Reshaping a minibinder for GrpE

The target is GrpE from Rhodobacterales, a protein known as the nucleotide exchange factor for the chaperone DnaK.

Target sequence: MTMEKNKDKTDPTTDAPASDNANEAAPNLDAELEVLTDKFKRALAEAENARKRADAARLDGREHGVALAVEALAPAFDDACLAIKAAQASPDAGNPQMKAYLEGLNTIKSAFETGLKALGVTEIAPNKTPFDPALHEAVQIEESDKAKAGEVLLLHRPGFALGKRLIRPAHVTVSASPGQPAKD

Starting design: SERAERILEEFMEMFRGLGLSEESLEIVRELFERIIASGREYSNQELKWILMRLFQREFRAEARRAQ

Predicted structure:
């Protein structure tokens, strides 16, 4: 029977000096208080750990979502880059209408780049630097005596990263050493 | 053949310089040697392409093992 719990909230203003000290030292009450204190401390620790896990999951989920979005949208960015290259290589490149199209395409490209930077995404666009298999994918090799073996000769498409997370590698042509005559 | 082996050594030196471990270099050597032992004739371009693909795959696999 536990009907007495709420009844015994006596006002501490009653001045019963000697009996308060003796009655409050009951061994079972001290043991119960220690158990409740332990449970409370464990609950606080569990709440703090749950908060830390929730914060980590939110950050990881944001980064994962950004990576998925960039992977899905990057082909449109690549198509804009290809259209710019084609217009610049066209015999009509000096035509005023073609120049207007180029300005429009460059504006679209810049808007993409600005949005990527705002999300914390960095571009991987190697230019005459050593091939880095962690960030680059060689989709073509070419013999060249104008570059060291293992240098990037041509960028086919940029890569993207978010912090340490590689969203996609850059696609590159890598220099191979000029072939030595094979002995057959 | 000596031609295939010379091309292999060039790629091994390139990826050794990029930080690929000796263990991983040997994994690729063994895979490459099994491929060329199949009896199919490969051009220099095909050999270089095969090696680039094998080494890129192993480089990424080594990075995953280090995590």
């Amino acid at each position: 029977m536990t009907m007495e719990k709420n009844k015994d909230k006596t006002d501490p203003t009653t001045d019963a000096p000697a009996s308060d000290n003796a009655n409050e030292a009951a061994p079972n009450l001290d043991a119960e208080l220690e158990v409740l204190t332990d449970k409370f401390k464990r609950a606080l620790a569990e709440a703090e750990n749950a908060r830390k896990r929730a914060d980590a999951a939110r950050l990881d989920g944001r980064e994962h979502g950004v990576a998925l979005a960039v992977e899905a949208l990057a082909p449109a960015f690549d198509d804009a880059c290809l259209a710019i290259k084609a217009a610049q290589a066209s015999p009509d490149a000096g035509n005023p209408q073609m120049k207007a199209y180029l300005e429009g395409l460059n504006t679209i490209k810049s808007a993409f780049e600005t949005g990527l930077k705002a999300l914390g995404v960095t571009e991987i666009a190697p230019n005459k630097t050593p091939f880095d298999p962690a960030l680059h994918e060689a989709v073509q090799i070419e013999e060249s005596d104008k570059a060291k073996a293992g240098e990037v000769l041509l960028l086919h498409r940029p890569g993207f990263a978010l912090g340490k997370r590689l969203i996609r590698p850059a696609h590159v042509t890598v220099s191979a050493s000029p072939g030595q005559p094979a002995k057959d | 053949s000596e031609r295939a082996e010379r091309i292999l050594e060039e790629f091994m030196e390139m990826f050794r310089g990029l930080g690929l471990s000796e263990e991983s270099l040997e994994i690729v050597r063994e895979l490459f040697e099994r491929i060329i032992a199949s009896g199919r004739e490969y051009s220099n371009q095909e050999l270089k392409w095969i090696l680039m693909r094998l080494f890129q795959r192993e480089f990424r696999a080594e990075a995953r093992r280090a995590q």

The starting design is a helical minibinder of 67 residues, and its model has no reliable placement on the target. Every structure and binding verdict here comes from computation, with nothing measured at the bench. Each round mutates the best design so far and is judged against it.

1. According to the prediction, R6V and F11E together make the binder worse at holding the target. Both sit in helix 1, where one removes a positive charge and the other replaces an aromatic ring with an acid. Neither design docks convincingly, so contacts cannot explain the decline or assign blame.

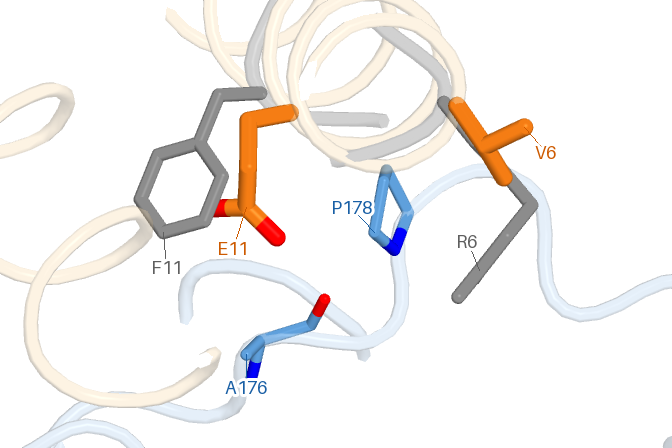
R6V and F11E near target Ala176 and Pro178, with the old binder laid onto the new pose, old side chains in gray, new ones in orange and target residues in blue. The close-ups each come from a single predicted structure, whose polar contacts are dashed; the text follows the consensus of the predictions, so the two can differ.

2. With L18K in place, the target is predicted to be engaged less well than by the best design so far. A hydrophobic loop residue becomes a charged one, but with both placements uncertain, the cause stays open.

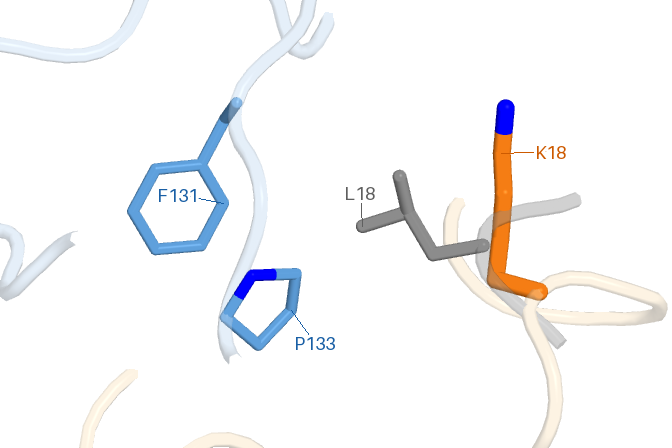
L18K with target Phe131 and Pro133.

3. Next to the best design so far, the R3T variant is expected to bind about equally well. Shortening and neutralizing this side chain early in helix 1 leaves the binder still without a settled position. The starting design stays.

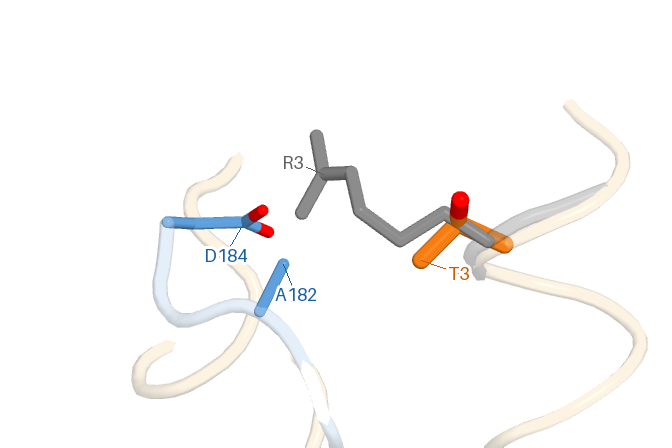
R3T with target Ala182 and Asp184.

4. Relative to the best design so far, the pairing of K48Y and F59Y is predicted to bind better. A credible pose now appears, with both new helix 3 tyrosines touching the target. Tyr48 lies against the target's Ile141, Glu143 and Ala176 and hydrogen bonds to Glu143, while Tyr59 rests on Pro133. Tyrosine offers a broad ring with a polar tip, which plausibly suits this mixed surface, though the credit cannot be divided between the mutations. Both are carried forward.

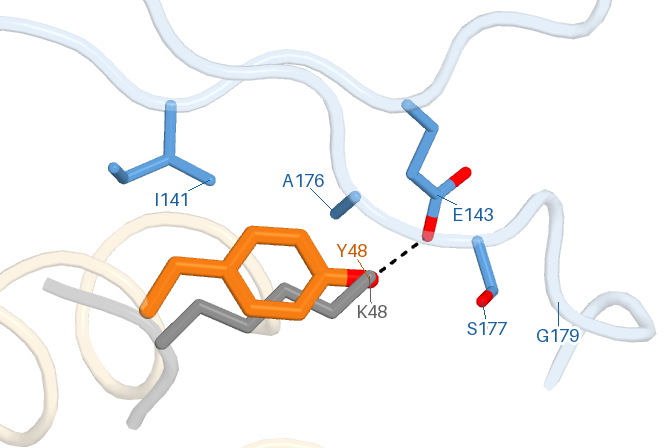
K48Y with target Ile141, Glu143, Ala176, Ser177 and Gly179.

5. E10R renders the binder less potent in the prediction. Glu10, in helix 1, only grazes the target's Ser177, yet reversing its charge leaves the pose uncertain. So light a contact does little to explain the loss.

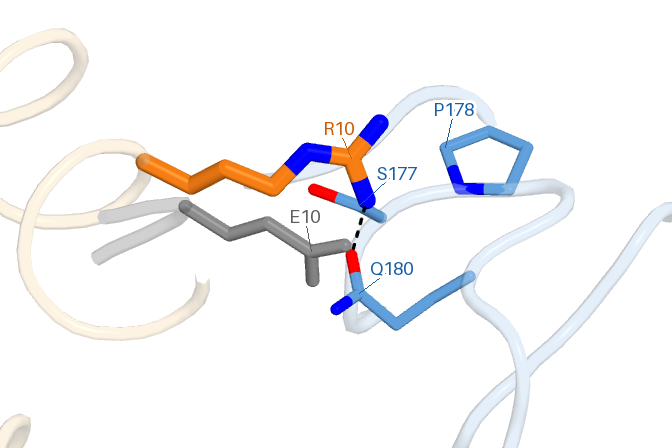
E10R with target Ser177, Pro178 and Gln180.

6. The model has M12F making the binder far better at holding the target. Neither methionine nor phenylalanine at this helix 1 position keeps a steady contact with GrpE, so the changes show up elsewhere. The binder's Met14 now meets the target's Ala149, and its Phe15 meets Phe131 and Gly150. Meanwhile, hydrogen bonds disappear between Tyr48 and the target's Glu143, and between Arg60 and the backbone of the target's His136. The new ring may alter the binder's internal packing so that helix 1 presents its hydrophobic face more fully. M12F is kept.

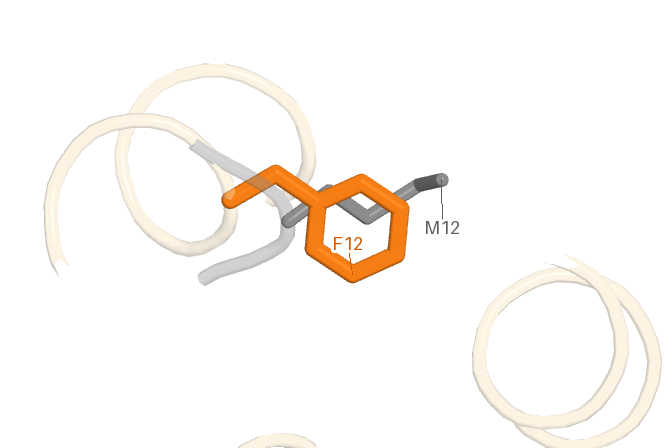
M12F, with no target residue close enough to be drawn.

7. With R60E in place, predicted engagement is far worse than for the best design so far. Arg60, in helix 3, forms a salt bridge with the target's Glu137, and the variant has no dependable pose. A glutamate here likely turns attraction into repulsion.

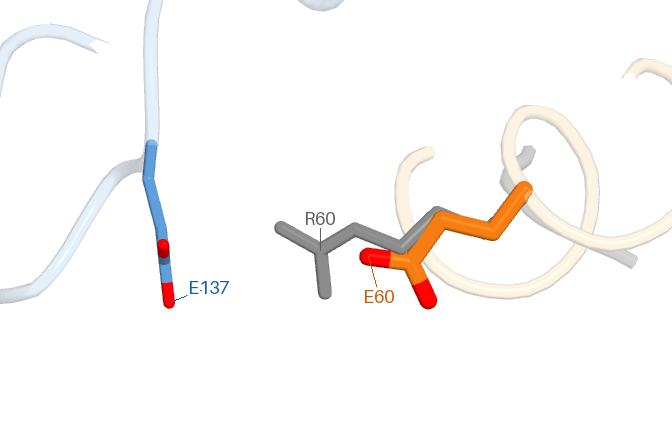
R60E with target Glu137.

8. Next to the best design so far, the F55Y variant binds better in the model. This helix 3 ring sits against the target's Pro133 with or without the added hydroxyl. Around it, the binder's Phe11 gains contact with the target's Ile141 and Tyr59 with Ala134, while Leu18 leaves Pro133 and Gln45 no longer presses on Glu142. No hydrogen bond is seen for the hydroxyl, so the benefit may come from a small shift in seating. F55Y is carried forward.

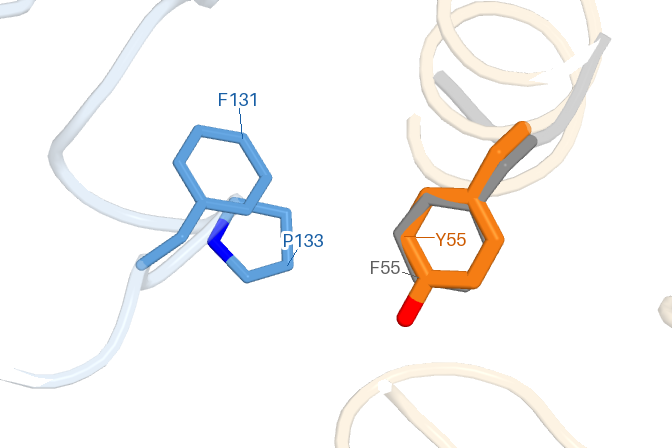
F55Y with target Phe131 and Pro133.

9. Relative to the best design so far, Q45M with Q56K is expected to bind far worse. Both are in helix 3, and together they leave the docking unresolved. Gln45 only brushes the target's Ile141, Glu142 and Glu143, whereas Gln56 fits against Phe131 and Ala138 and hydrogen bonds to the Ala138 backbone. Putting a charged lysine in that snug spot is the likelier problem, but neither mutation is tested alone.

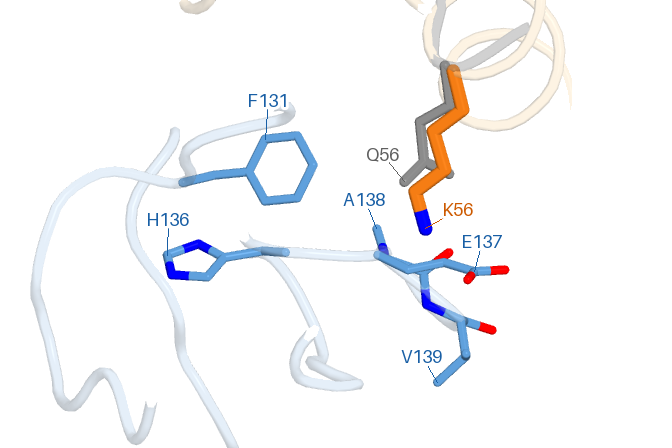
Q56K with target Phe131 and His136 through Val139, the variant laid onto the earlier design's pose.

10. Y48R lowers the binder's computed potency. Arginine keeps tyrosine's contacts with the target's Ile141 and Glu143 and adds a salt bridge to Glu143, but it loses Ala176. The charge pairing apparently cannot make up for the ring's wider nonpolar coverage.

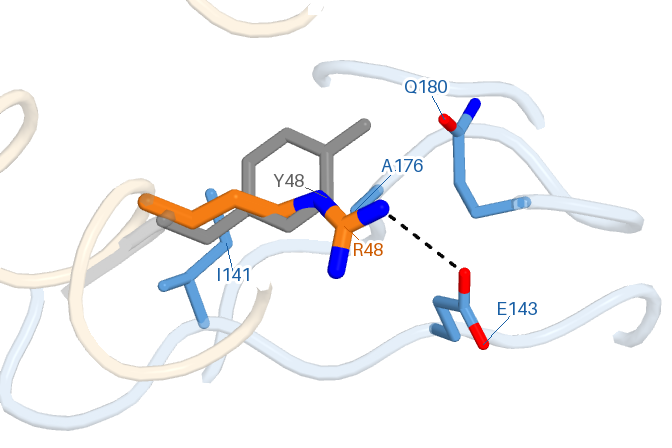
Y48R with target Ile141, Glu143, Ala176 and Gln180.

11. According to the prediction, Y55Q makes the binder far worse at holding the target. Tyr55 leans on the target's Pro133, and with glutamine the model no longer finds a trustworthy placement. Aromatic faces pack well against proline rings, something a flexible amide probably cannot reproduce.

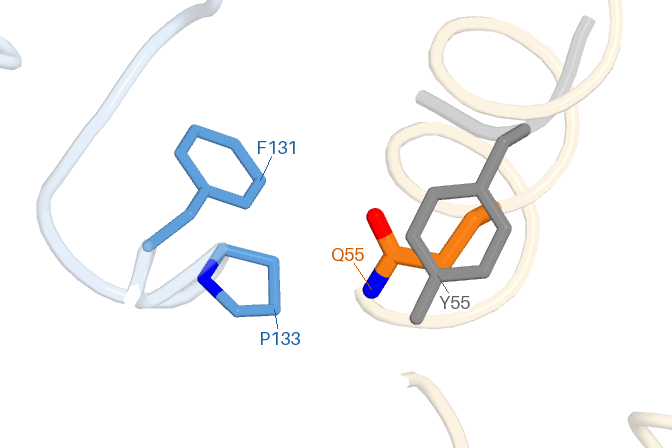
Y55Q with target Phe131 and Pro133.

12. With Y59W in place, the modelled grip is weaker than that of the best design so far. Tryptophan covers the target's Pro133 and Ala134 just as tyrosine does, but the binder's Phe15 loses touch with the target's Gly150. The larger ring finds no new partner and may nudge helix 1 out of position.

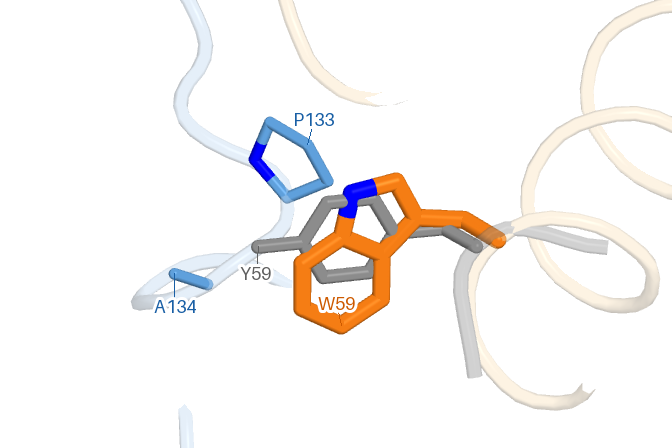
Y59W with target Pro133 and Ala134.

13. Next to the best design so far, the F11L variant is predicted to bind worse. Leucine still reaches the target's Ile141 from helix 1, but the surrounding contacts rearrange. The binder's Met14 loses Ala149 and Ala176, and its Phe15 loses Phe131. In exchange, Leu18 picks up the target's Phe131 and Pro133, and Tyr48 recovers its hydrogen bond to Glu143. This nearly mirrors round 6, and suggests that the packing of Met14 and Phe15 is worth more than that bond.

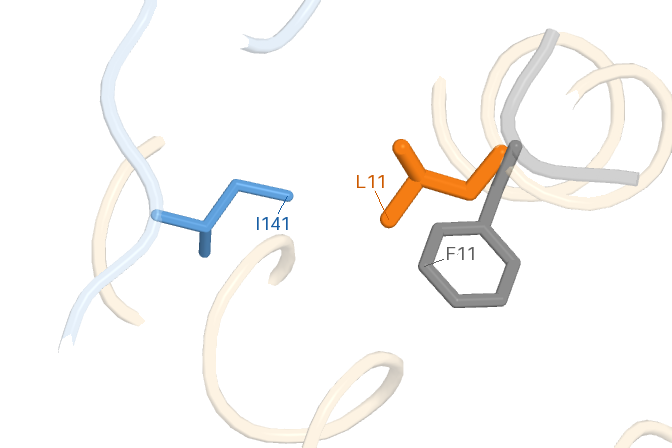
F11L with target Ile141.

14. Relative to the best design so far, Y48V is computed to bind far worse. Tyr48 spans the target's Ile141, Glu143 and Ala176, while the valine variant cannot be placed with confidence. Valine is hydrophobic but probably too short for this stretch, which even arginine partly covers. Its branched shape is also less comfortable in a helix.

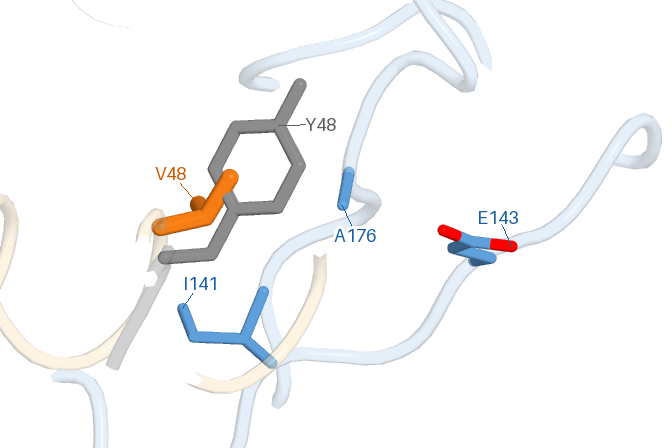
Y48V with target Ile141, Glu143 and Ala176.

15. F11Q and R60K together leave the binder far less potent in the prediction. Before the change, Phe11 rests on the target's Ile141 and Arg60 pairs with Glu137; afterward, the pose is doubtful. Glutamine gives up a nonpolar ring, while lysine keeps the charge but lacks arginine's broad hydrogen-bonding head. Either could contribute, so this does not show that lysine alone would fail.

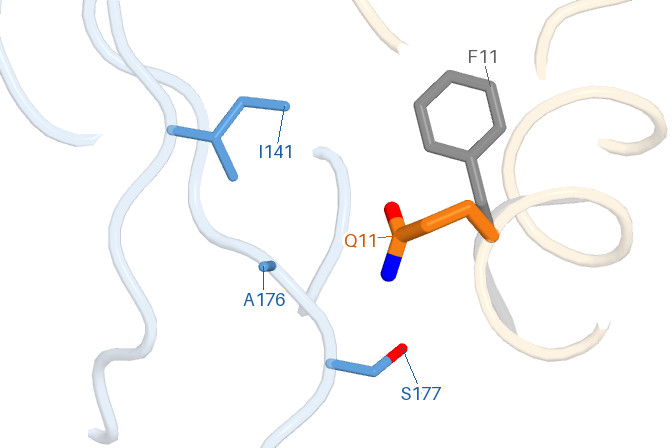
F11Q with target Ile141, Ala176 and Ser177.

16. By the model's account, Q45R and W49R make the binder far worse at holding the target. Trp49, in helix 3, lies along the target's strand from Ala138 through Val139 and Gln140 to Ile141, whereas Arg49 merely skims Ile141. Position 45 stays peripheral, its light touch shifting from the target's Ile141, Glu142 and Glu143 to Gln140, Ile141 and Glu142. The binder's Phe11 also loses Ile141. The missing tryptophan surface looks like the main cost, though the mutations are not separated.

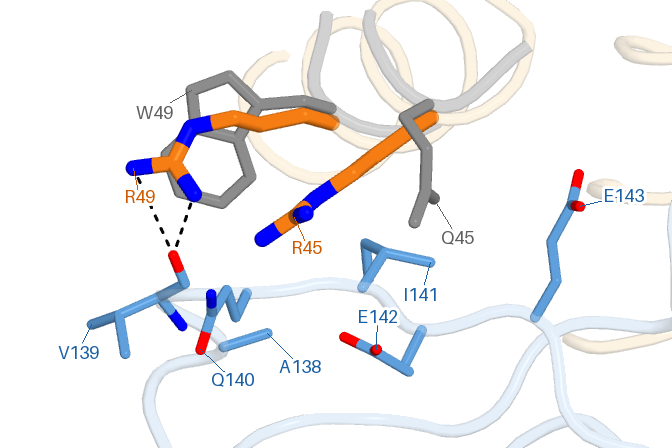
W49R and Q45R with target Ala138 through Glu143.

17. With W49L and Y59R in place, the target is expected to be engaged far less well than by the best design so far. This removes both the ring along the target's Ala138 to Ile141 and the ring on Pro133 and Ala134, and no convincing pose remains. Leucine is smaller than tryptophan, and arginine brings charge to a nonpolar patch, so both may share the blame.

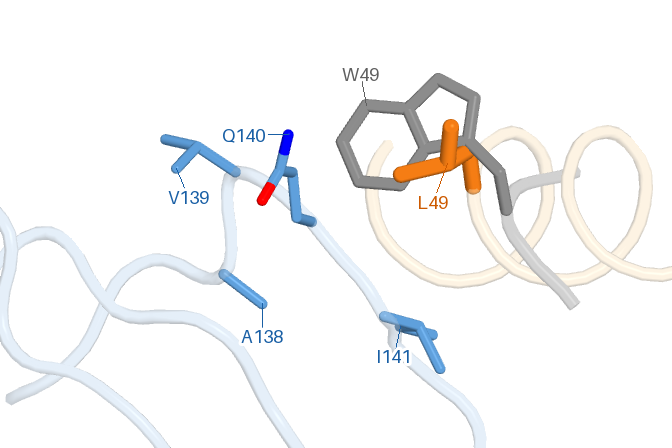
W49L with target Ala138, Val139, Gln140 and Ile141.

The best design overall comes from round 8 and carries M12F, K48Y, F55Y and F59Y. It is predicted to bind far better than the starting design, with a confidently modelled interface.

Final design: SERAERILEEFFEMFRGLGLSEESLEIVRELFERIIASGREYSNQELYWILMRLYQREYRAEARRAQ

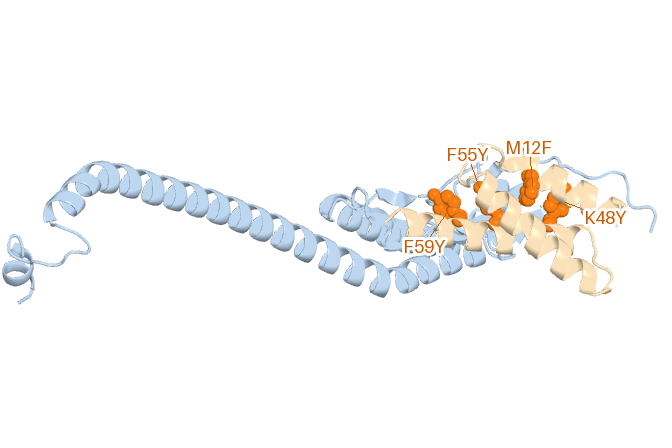
The whole final complex, with the target in pale blue, the binder in pale orange and side chains that differ from the start as orange spheres.

So what does this target want? The predictions favor broad, mostly aromatic side chains laid over its strands and neighboring loops. Helix 3 supplies most of them: Tyr48 across the target's Ile141, Glu143 and Ala176, Trp49 along Ala138 to Ile141, and Tyr55 and Tyr59 around Pro133. Between them, the binder's Met52, never varied here, nestles against the target's Phe131, Ala138, Ile141 and Val174. Polar anchors come from Gln56, bonded to the target's Ala138 backbone, and Arg60, paired with its Glu137.

On helix 1, the models favor hydrophobic support: Phe11 on the target's Ile141, Met14 on Ala149, Gly150 and Ala176, and Phe15 on Phe131 and Gly150. They also prefer phenylalanine to methionine at position 12, although it makes no steady contact.

The predictions argue against an acid at position 60, smaller side chains at 11, 48 or 55, and enlarging Tyr59 to tryptophan. They also discourage giving up nonpolar packing to gain a salt bridge or hydrogen bond at position 48.